The most distinctive feature of this site was a glutamate on a loop of the target, held in the starting model by two arginines of the binder at once. The target was the activator of Hsp90 ATPase homolog 1-like protein from Micromonospora, possibly a single domain of it. The binder was a nanobody of 122 residues. Both chains were numbered sequentially as shown here.

Target sequence: MLHMWDENLVGLWDSGPYDYGVMESSWICLRGDGTGWSAWANAAGGASLSQLTWICPHEGQVELRYTWTASGTGSPGAPPALTEVDEEGPDDTLVRTTFAVSMDMPSIGGPPVMTLHFEESVECSHRYGLLTREADHLLARSRQEQGSPSAP

Starting nanobody sequence: QVQLQESGGGLVQAGGSLRLSCAASGNLDNITISGWYRQAPGKERELVAGISSSGGTYYADSVKGRFTISRDNAKNTVYLQMNSLKPEDTAVYYCAVAQRSEKRTYNSRYYWGQGTQVTVSS

Predicted starting complex, target first:
């Protein structure tokens, strides 16, 4: 069986430790079953959430296939939840990049954090700090919310 | 590349008003938020106000009710109307924008103006 999930990628990853300037932040959640999602938000309430699948076709390489994206206005929080959806639909974006995982010093200071480094940007960031390996809990506005992705 | 040019700073008495302008030029595709930061001597730069491409706004608690951010898309210009100014508002004010790609394979880029001085005398 050719299932190429690198366990080091499983988790919820946050660009926050590496965000200088703090106008935008990104999140990537990669689940052990090859599913996941990504999100971004800005300080003025713009936000987007995307569903994706992922594999590691070769050691140190990840491929993310986006399937659905919703954008609009998000609630405060990390990661955001959409409170108003302006646009949503199928997304066929394919992102392929090499990566590395190591302990690194955040740009914003503080103790070292487990860091996911991408050769090519993912959600417009090269570096993400690990929030948790428990990837199943990211359900805000995901398909796991029984098909009702948007509120108000 | 994005170029940002601030104007409108100066000296004003407490209680007065100023309007800062930030004219943008260059490749303006996919700017998701434009904003104003300020930096007083010896302090870290802080985000004062922001306006998203969809029209949402952000204000720091210290300026809510006194400052208003707005945008004129025809002129590619963002404004910060500053009313009821206090000596604590004295700082260099910087216009900033974030530019993202919908393709997710391009880096976020942040662009800054040169800064304009605002001085509020008591």
């Amino acid at each position: 069986m050719l299932h190429m999930w690198d366990e080091n990628l499983v988790g919820l990853w946050d660009s926050g430790p590496y965000d200088y300037g703090v106008m935008e932040s990104s999140w990537i959640c990669l689940r052990g079953d090859g599913t996941g999602w990504s999100a971004w938000a800005n300080a003025a309430g713009g936000a987007s959430l995307s569903q994706l699948t992922w594999i590691c076709p070769h050691e140190g390489q990840v491929e993310l296939r986006y399937t659905w994206t919703a954008s609009g206005t998000g609630s405060p929080g990390a990661p955001p939840a959409l409170t108003e959806v302006d646009e949503e639909g199928p997304d066929d974006t394919l992102v392929r990049t090499t990566f590395a995982v190591s302990m690194d010093m955040p740009s914003i200071g503080g103790p070292p954090v487990m860091t996911l480094h991408f050769e090519e940007s993912v959600e417009c960031s090269h570096r993400y700090g690990l929030l948790t390996r428990e990837a199943d809990h990211l359900l805000a506005r995901s398909r796991q919310e029984q098909g009702s992705p948007s509120a108000p | 590349q994005v170029q940002l040019q601030e104007s409108g700073g100066g000296l004003v008495q407490a209680g007065g008003s100023l309007r800062l302008s930030c004219a943008a030029s260059g490749n303006l595709d996919n700017i998701t938020i434009s904003g104003w930061y300020r930096q007083a001597p010896g302090k870290e730069r802080e985000l004062v106000a922001g306006i998203s491409s969809s029209g949402g706004t952000y204000y720091a608690d210290s300026v809510k009710g006194r400052f208003t951010i707005s945008r004129d898309n025809a002129k590619n210009t963002v404004y910060l109307q500053m009313n009821s100014l206090k000596p604590e508002d004295t700082a260099v004010y910087y216009c900033a924008v974030a530019q993202r790609s919908e393709k997710r394979t391009y880096n976020s880029r942040y662009y800054w103006g040169q800064g304009t001085q605002v001085t509020v005398s008591s």

Every structure, contact and binding effect described here was computed, not measured. Whether any of these designs binds in reality is unknown.

The glutamate was target Glu123. In the starting model, binder Arg100 and Arg104, both in CDR3, each formed a salt bridge with it. Arg100 also lay against target Trp40, while Arg104 reached target Asp91, Ser50, Thr69 and Tyr66. Elsewhere in CDR3, Thr105 touched target Val95, Asn107 hydrogen-bonded to target Ser121, and Tyr110 sat against target Met23. The other side of the interface was less polar: Ile33 of CDR1 and Ser52 and Tyr58 of CDR2 covered target Ala44 and its neighbors, and framework residues Tyr37 and Leu47 met Met23. Each round below tried one mutation on the parent sequence, meaning the best design up to that point.

The first round tested R100E in CDR3, and it was predicted to destabilize the complex. Arg100 had paired with target Glu123 and rested on target Trp40. With glutamate there, the model gave no dependable placement for the side chain, so no replacement contacts could be read. A likely reason is charge: the mutation set a negative group near a negative target residue. Arg100 stayed.

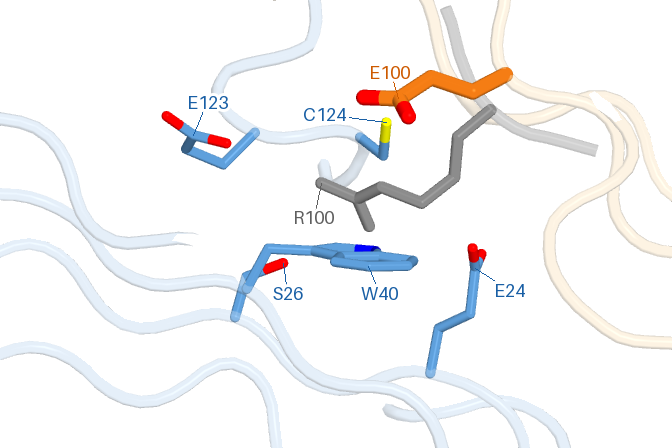
Close-up of R100E, with the old side chain in gray, the new one in orange, and target residues Glu24, Ser26, Trp40, Glu123 and Cys124 in blue. In every panel, a dashed line is a polar contact in that particular model; some don't hold up in repeat predictions, and the text doesn't count them.

The next round kept to the same position with R100F. This too was predicted to be deleterious. Phenylalanine could in principle have suited target Trp40, but its position was again uncertain in the model. It carries no charge, so it could not replace the salt bridge to target Glu123, which probably contributed to the result. The parent sequence was unchanged.

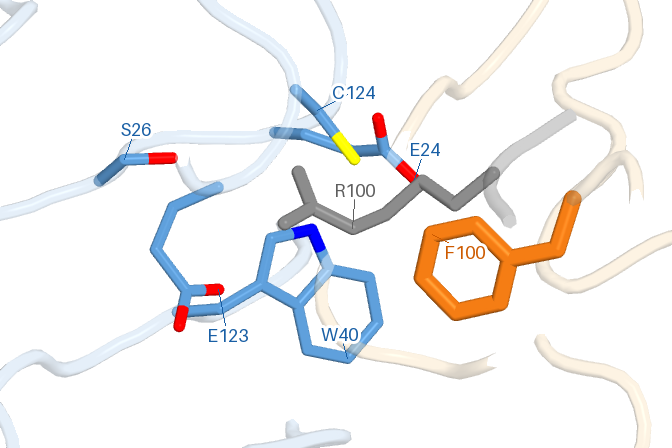
Close-up of R100F near target residues Trp40 and Glu123, with Glu24, Ser26 and Cys124 also drawn.

Attention moved to CDR2 with G56L, a mutation predicted to destabilize the complex. Gly56 had made only slight contact with target Ala44, whereas Leu56 lay against Ala44, Gly45 and Thr73. Arg104 also gained hydrogen bonds, to target Thr93 and, backbone to backbone, to Cys124. Against this, the backbone of Thr32 lost its hydrogen bond to target Asn42. The contacts do not clearly explain the outcome, since more were gained than lost. Gly56 was retained.

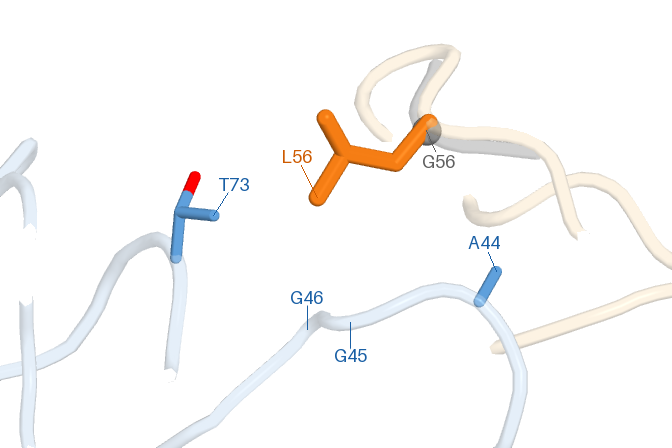
Close-up of G56L beside target residues Ala44, Gly45, Gly46 and Thr73.

In CDR3, N107D was predicted to stabilize the complex. Asn107 had hydrogen-bonded to target Ser121. Asp107 kept that bond and added one to target His126. The mutation exchanged a neutral amide for a negatively charged group of similar size, and that charge may suit the histidine better. The parent sequence now carried Asp107.

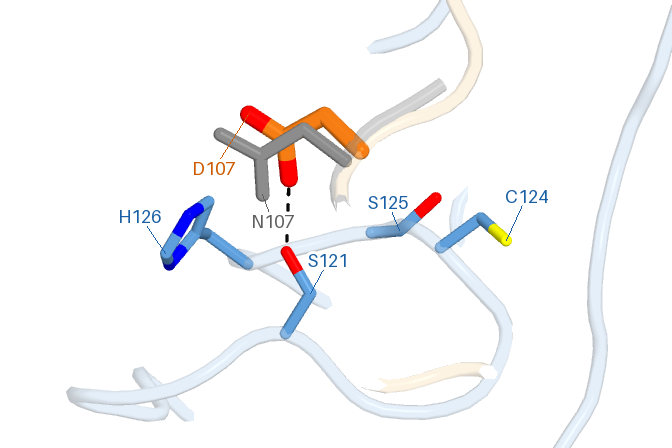
Close-up of N107D with target residues Ser121, Cys124, Ser125 and His126.

R100V then returned to the arginine in this new background, and it was predicted to be strongly deleterious. In the updated parent model Arg100 had a fuller set of contacts: salt bridges with target Glu24 and Glu123, a hydrogen bond to the backbone of Glu123, and packing against Glu24, Trp40 and Cys124. Valine's placement could not be trusted. Being short and uncharged, it could form neither salt bridge, which is the simplest explanation. Arg100 remained in the parent sequence.

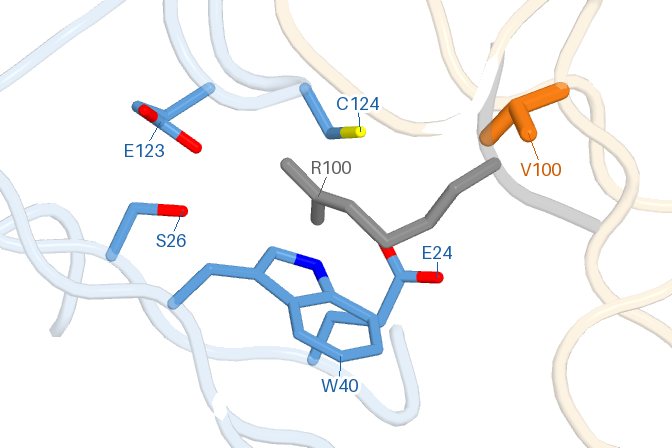
Close-up of R100V with target residues Glu24, Ser26, Trp40, Glu123 and Cys124.

The CDR2 mutation S52F was predicted to destabilize the complex severely. Ser52 was a small residue resting on target Ala44. The model found no reliable position for phenylalanine in its place, so its contacts were left unread. The much larger ring was probably too bulky for the space that serine had filled. Ser52 was kept.

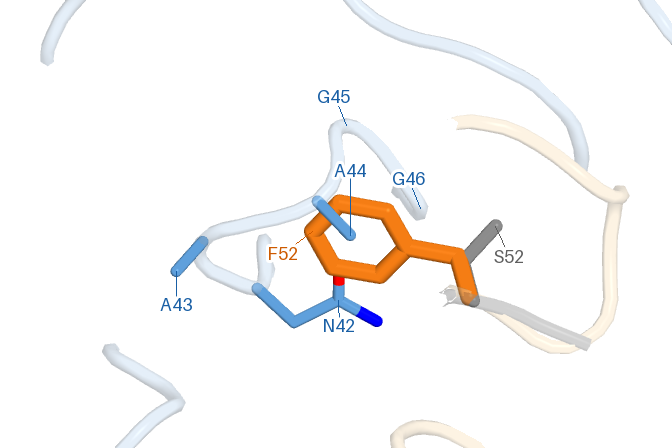
Close-up of S52F, the variant laid onto the earlier design's pose, with target residues Asn42, Ala43, Ala44, Gly45 and Gly46.

Y106V, in CDR3, was predicted to be beneficial. Neither side chain did much at the interface: Tyr106 and Val106 alike only grazed target Ser121 and Cys124. The one recorded change was next door, where Thr105 gained a backbone-to-backbone hydrogen bond with Ser121. That bond may account for part of the gain, but the direct contacts at position 106 do not explain it. Val106 joined Asp107 in the parent sequence.

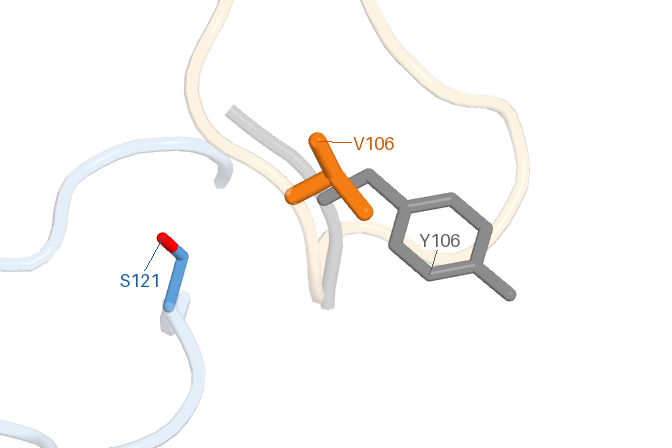
Close-up of Y106V near target residue Ser121.

The following round reversed an earlier change with D107N, and the reversal was predicted to be deleterious. Asp107 had bonded to target Ser121 through both backbone and side chain, bonded to His126 and its backbone, and packed against Ser125 and His126. Asn107 kept all of those hydrogen bonds but no longer touched Ser125, and Thr105 lost its backbone bond with Ser121. Since the direct bonds survived, the loss of negative charge near the histidine is a plausible cause. Asp107 had now been favored over asparagine in two backgrounds, and it stayed.

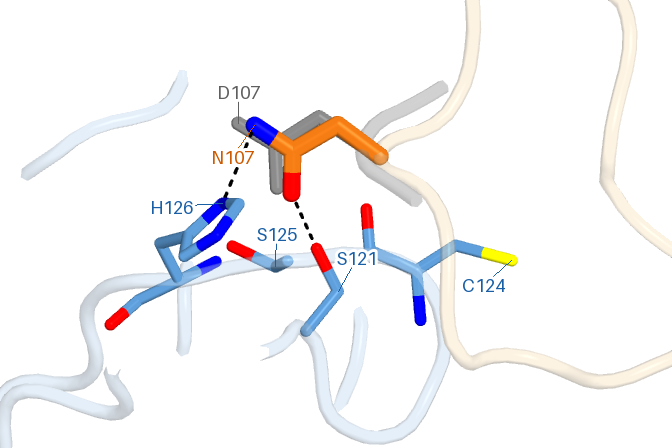
Close-up of D107N with target residues Ser121, Cys124, Ser125 and His126.

One residue further along, S108T was predicted to stabilize the complex. Serine and threonine made the same direct contacts, a hydrogen bond to target Glu24 and a backbone-to-backbone one with Cys124. The differences appeared elsewhere: Glu44 of the framework hydrogen-bonded to target Tyr20, and Tyr110 packed on Met23 and hydrogen-bonded to its backbone. Threonine keeps the hydroxyl and adds a methyl group, but how that led to the distant gains is not evident. Thr108 entered the parent sequence with Val106 and Asp107.

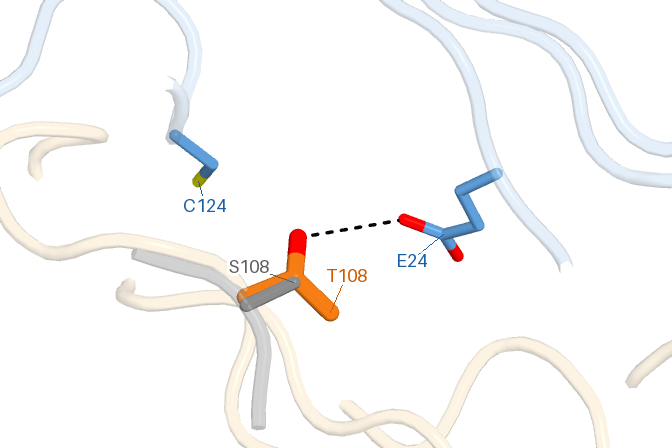
Close-up of S108T with target residues Glu24 and Cys124.

G50F placed a large aromatic residue at the start of CDR2, and it was predicted to be strongly destabilizing. Gly50 had made only minor contact with target Ala44. Phe50 did reach Met23, but Leu47 lost its own contact with Met23, Ser52 came away from Ala44, and Glu44 lost its hydrogen bond to Tyr20. The added bulk probably displaced neighbors that had been serving the interface. Gly50 was retained.

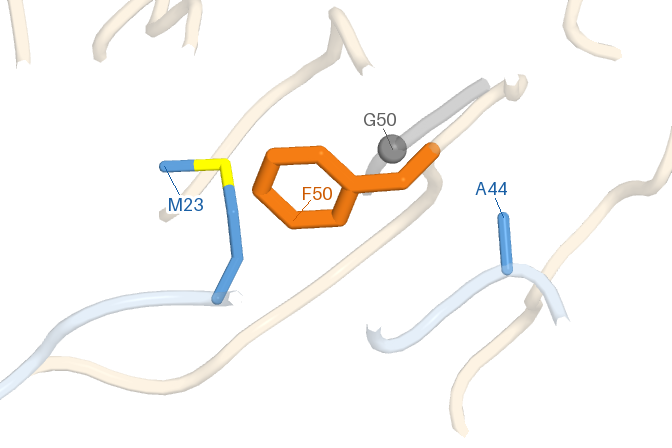
Close-up of G50F with target residues Met23 and Ala44.

S52A was a gentler change at a position already visited, and it was predicted to be neutral. Serine and alanine both rested on target Ala44, with no other contact altered. The serine hydroxyl therefore seemed to matter little here, which fits a spot where small size counts for more than polarity. With nothing gained, Ser52 stayed in the parent sequence.

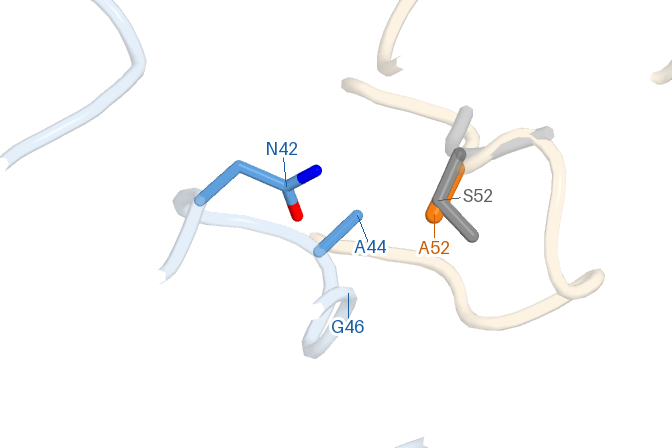
Close-up of S52A with target residues Asn42, Ala44 and Gly46.

In the round on CDR3 residue 105, T105L was predicted to be deleterious. Thr105 had packed on target Val95 and shared a backbone-to-backbone hydrogen bond with Ser121. Leu105 still met Val95, but the bond to Ser121 was gone. Two more hydrogen bonds also disappeared, from Arg100 to the backbone of Glu123 and from Tyr110 to the backbone of Met23. The larger side chain may have disturbed the loop's fit. Thr105 was kept.

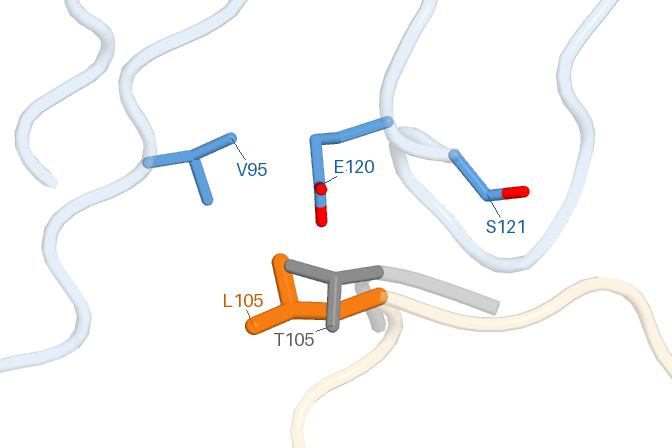
Close-up of T105L with target residues Val95, Glu120 and Ser121.

Y110F removed a single hydroxyl from the far end of CDR3, and it was predicted to destabilize the complex. Tyr110 had packed on target Val22 and Met23 and hydrogen-bonded to the backbones of Met23 and Glu24. Phe110 preserved the packing but lost both bonds, as expected without the hydroxyl. Glu44 also let go of Tyr20, and Arg100 lost its bond to the backbone of Glu123. Tyr110 stayed.

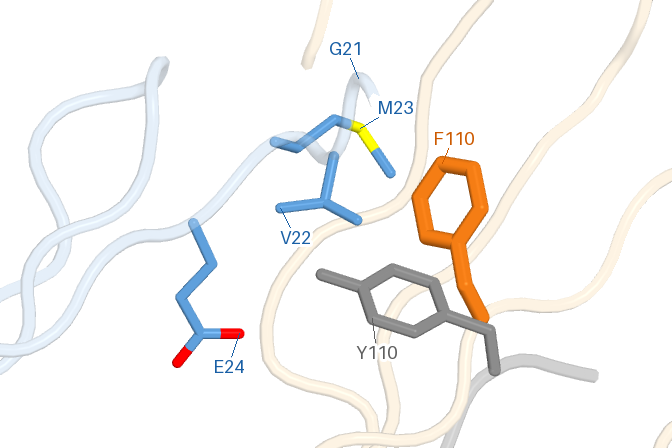
Close-up of Y110F with target residues Gly21, Val22, Met23 and Glu24.

Y110R took the same position in another direction and was likewise predicted to be deleterious. Arg110 formed a salt bridge with target Asp19 and kept a hydrogen bond to the backbone of Glu24. It gave up the packing on Val22 and Met23 and the bond to the Met23 backbone. The new charge pair apparently did not make up for the lost aromatic contact. The parent sequence was unaltered.

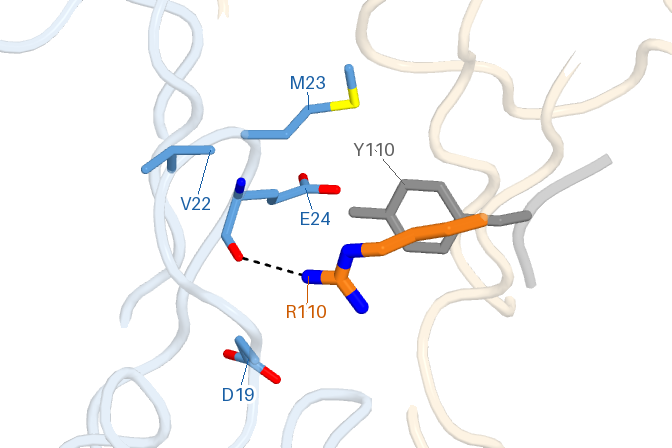
Close-up of Y110R with target residues Asp19, Val22, Met23 and Glu24.

R104L replaced the second arginine of CDR3, and it was predicted to be highly destabilizing. Arg104 had formed salt bridges with target Asp91 and Glu123, hydrogen bonds to Ser50 and Thr69, packing on Tyr66 and Glu123, and backbone bonds with Glu123 and Cys124. Leu104 packed only on Thr69. Contacts made by Thr32, Glu44 and Ser52 were lost as well. An uncharged side chain could not answer the two acidic target residues, which likely explains much of the drop. Arg104 remained.

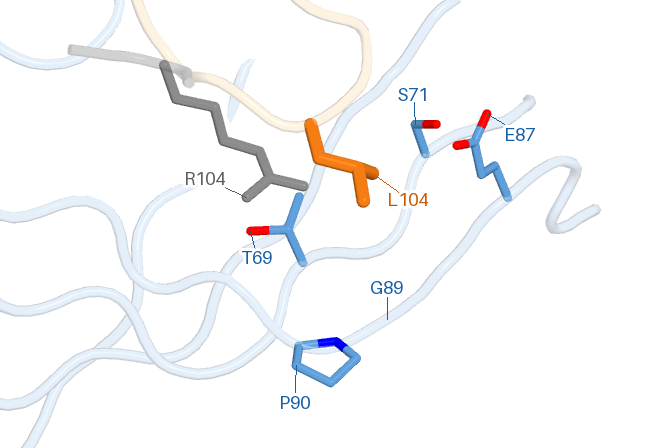
Close-up of R104L, the old binder laid onto the new pose, with target residues Thr69, Ser71, Glu87, Gly89 and Pro90.

S54D, in CDR2, was predicted to be deleterious. Ser54 had made only light contact with target Thr73 and Asp86. Asp54 brought a negative charge close to Asp86, and repulsion between the two is the likely problem. Ser52 gained a hydrogen bond to Asn42, but Glu44, Arg100 and Tyr110 each lost one. Ser54 was retained.

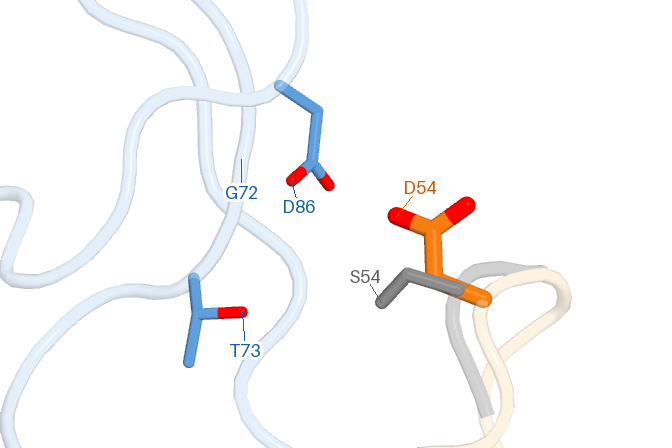
Close-up of S54D with target residues Gly72, Thr73 and Asp86.

I33K changed the main nonpolar contact of CDR1, and it was predicted to destabilize the complex strongly. Ile33 had packed on target Met23, Asn42, Ala43 and Ala44. Lysine had no trustworthy position in the model. A charged side chain is a poor match for this largely nonpolar patch, which probably explains the result. Ile33 stayed.

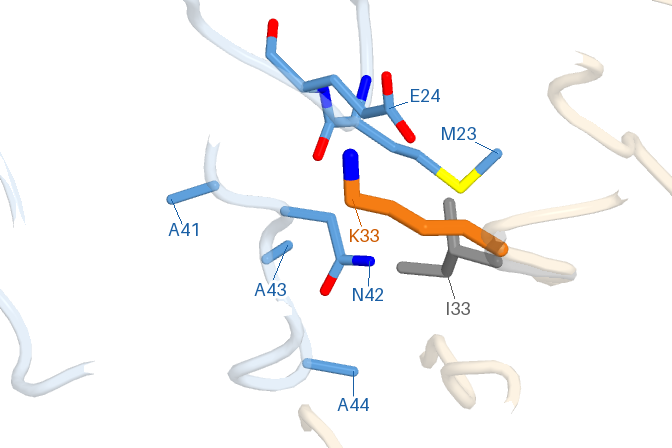
Close-up of I33K, the variant laid onto the earlier design's pose, with target residues Met23, Glu24, Ala41, Asn42, Ala43 and Ala44.

The best design overall was therefore the parent sequence carrying Y106V/N107D/S108T, three neighboring mutations in CDR3. It was predicted to bind far better than the starting nanobody.

Final nanobody sequence: QVQLQESGGGLVQAGGSLRLSCAASGNLDNITISGWYRQAPGKERELVAGISSSGGTYYADSVKGRFTISRDNAKNTVYLQMNSLKPEDTAVYYCAVAQRSEKRTVDTRYYWGQGTQVTVSS

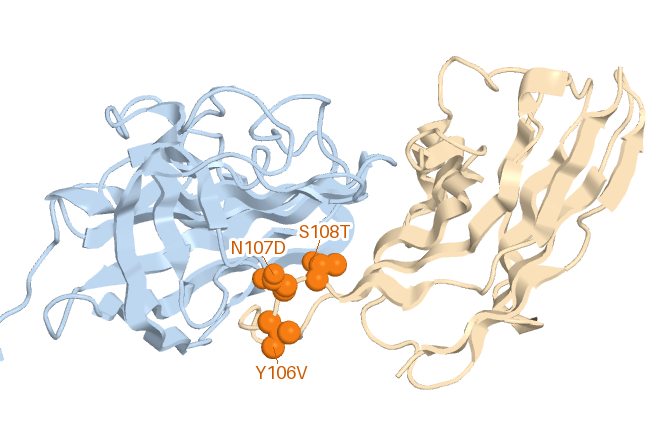
The whole final complex, with the target in pale blue, the binder in pale orange, and the side chains that differ from the start shown as orange spheres.

Taken together, the predictions favored a binder that meets this target with two kinds of surface. Toward the acidic residues Glu24, Asp91 and Glu123, they favored positive charge. Arg100 outranked glutamate, phenylalanine and valine, and Arg104 far outranked leucine, the only substitute tried there. Near target Ser121 and His126, they favored aspartate at position 107, a preference seen in both directions of the exchange.

Toward Met23, Ala43 and Ala44, the predictions favored a nonpolar side chain at position 33, where lysine did badly, and a small one at position 52, where serine and alanine were equivalent and phenylalanine was far worse. At position 110 they favored tyrosine, which combines an aromatic ring with a hydroxyl: phenylalanine kept the packing without the bonds, and arginine kept one bond without the packing. Thr105 was preferred to leucine, and Thr108 to serine, although the reason for the latter is less clear. Valine was preferred to tyrosine at position 106 despite touching the target only lightly, so that gain should be treated as an observation and not a rule.

The predictions also pointed to what to avoid: negative charge beside Glu123 or Asp86, loss of either CDR3 arginine, and large side chains at positions 50 and 52. Leucine at position 56 also did worse, a warning that added contacts alone need not improve the predicted binding. Tyr37, Leu47 and Tyr58 touched the target throughout the final model but were never varied, so their importance remains an open question.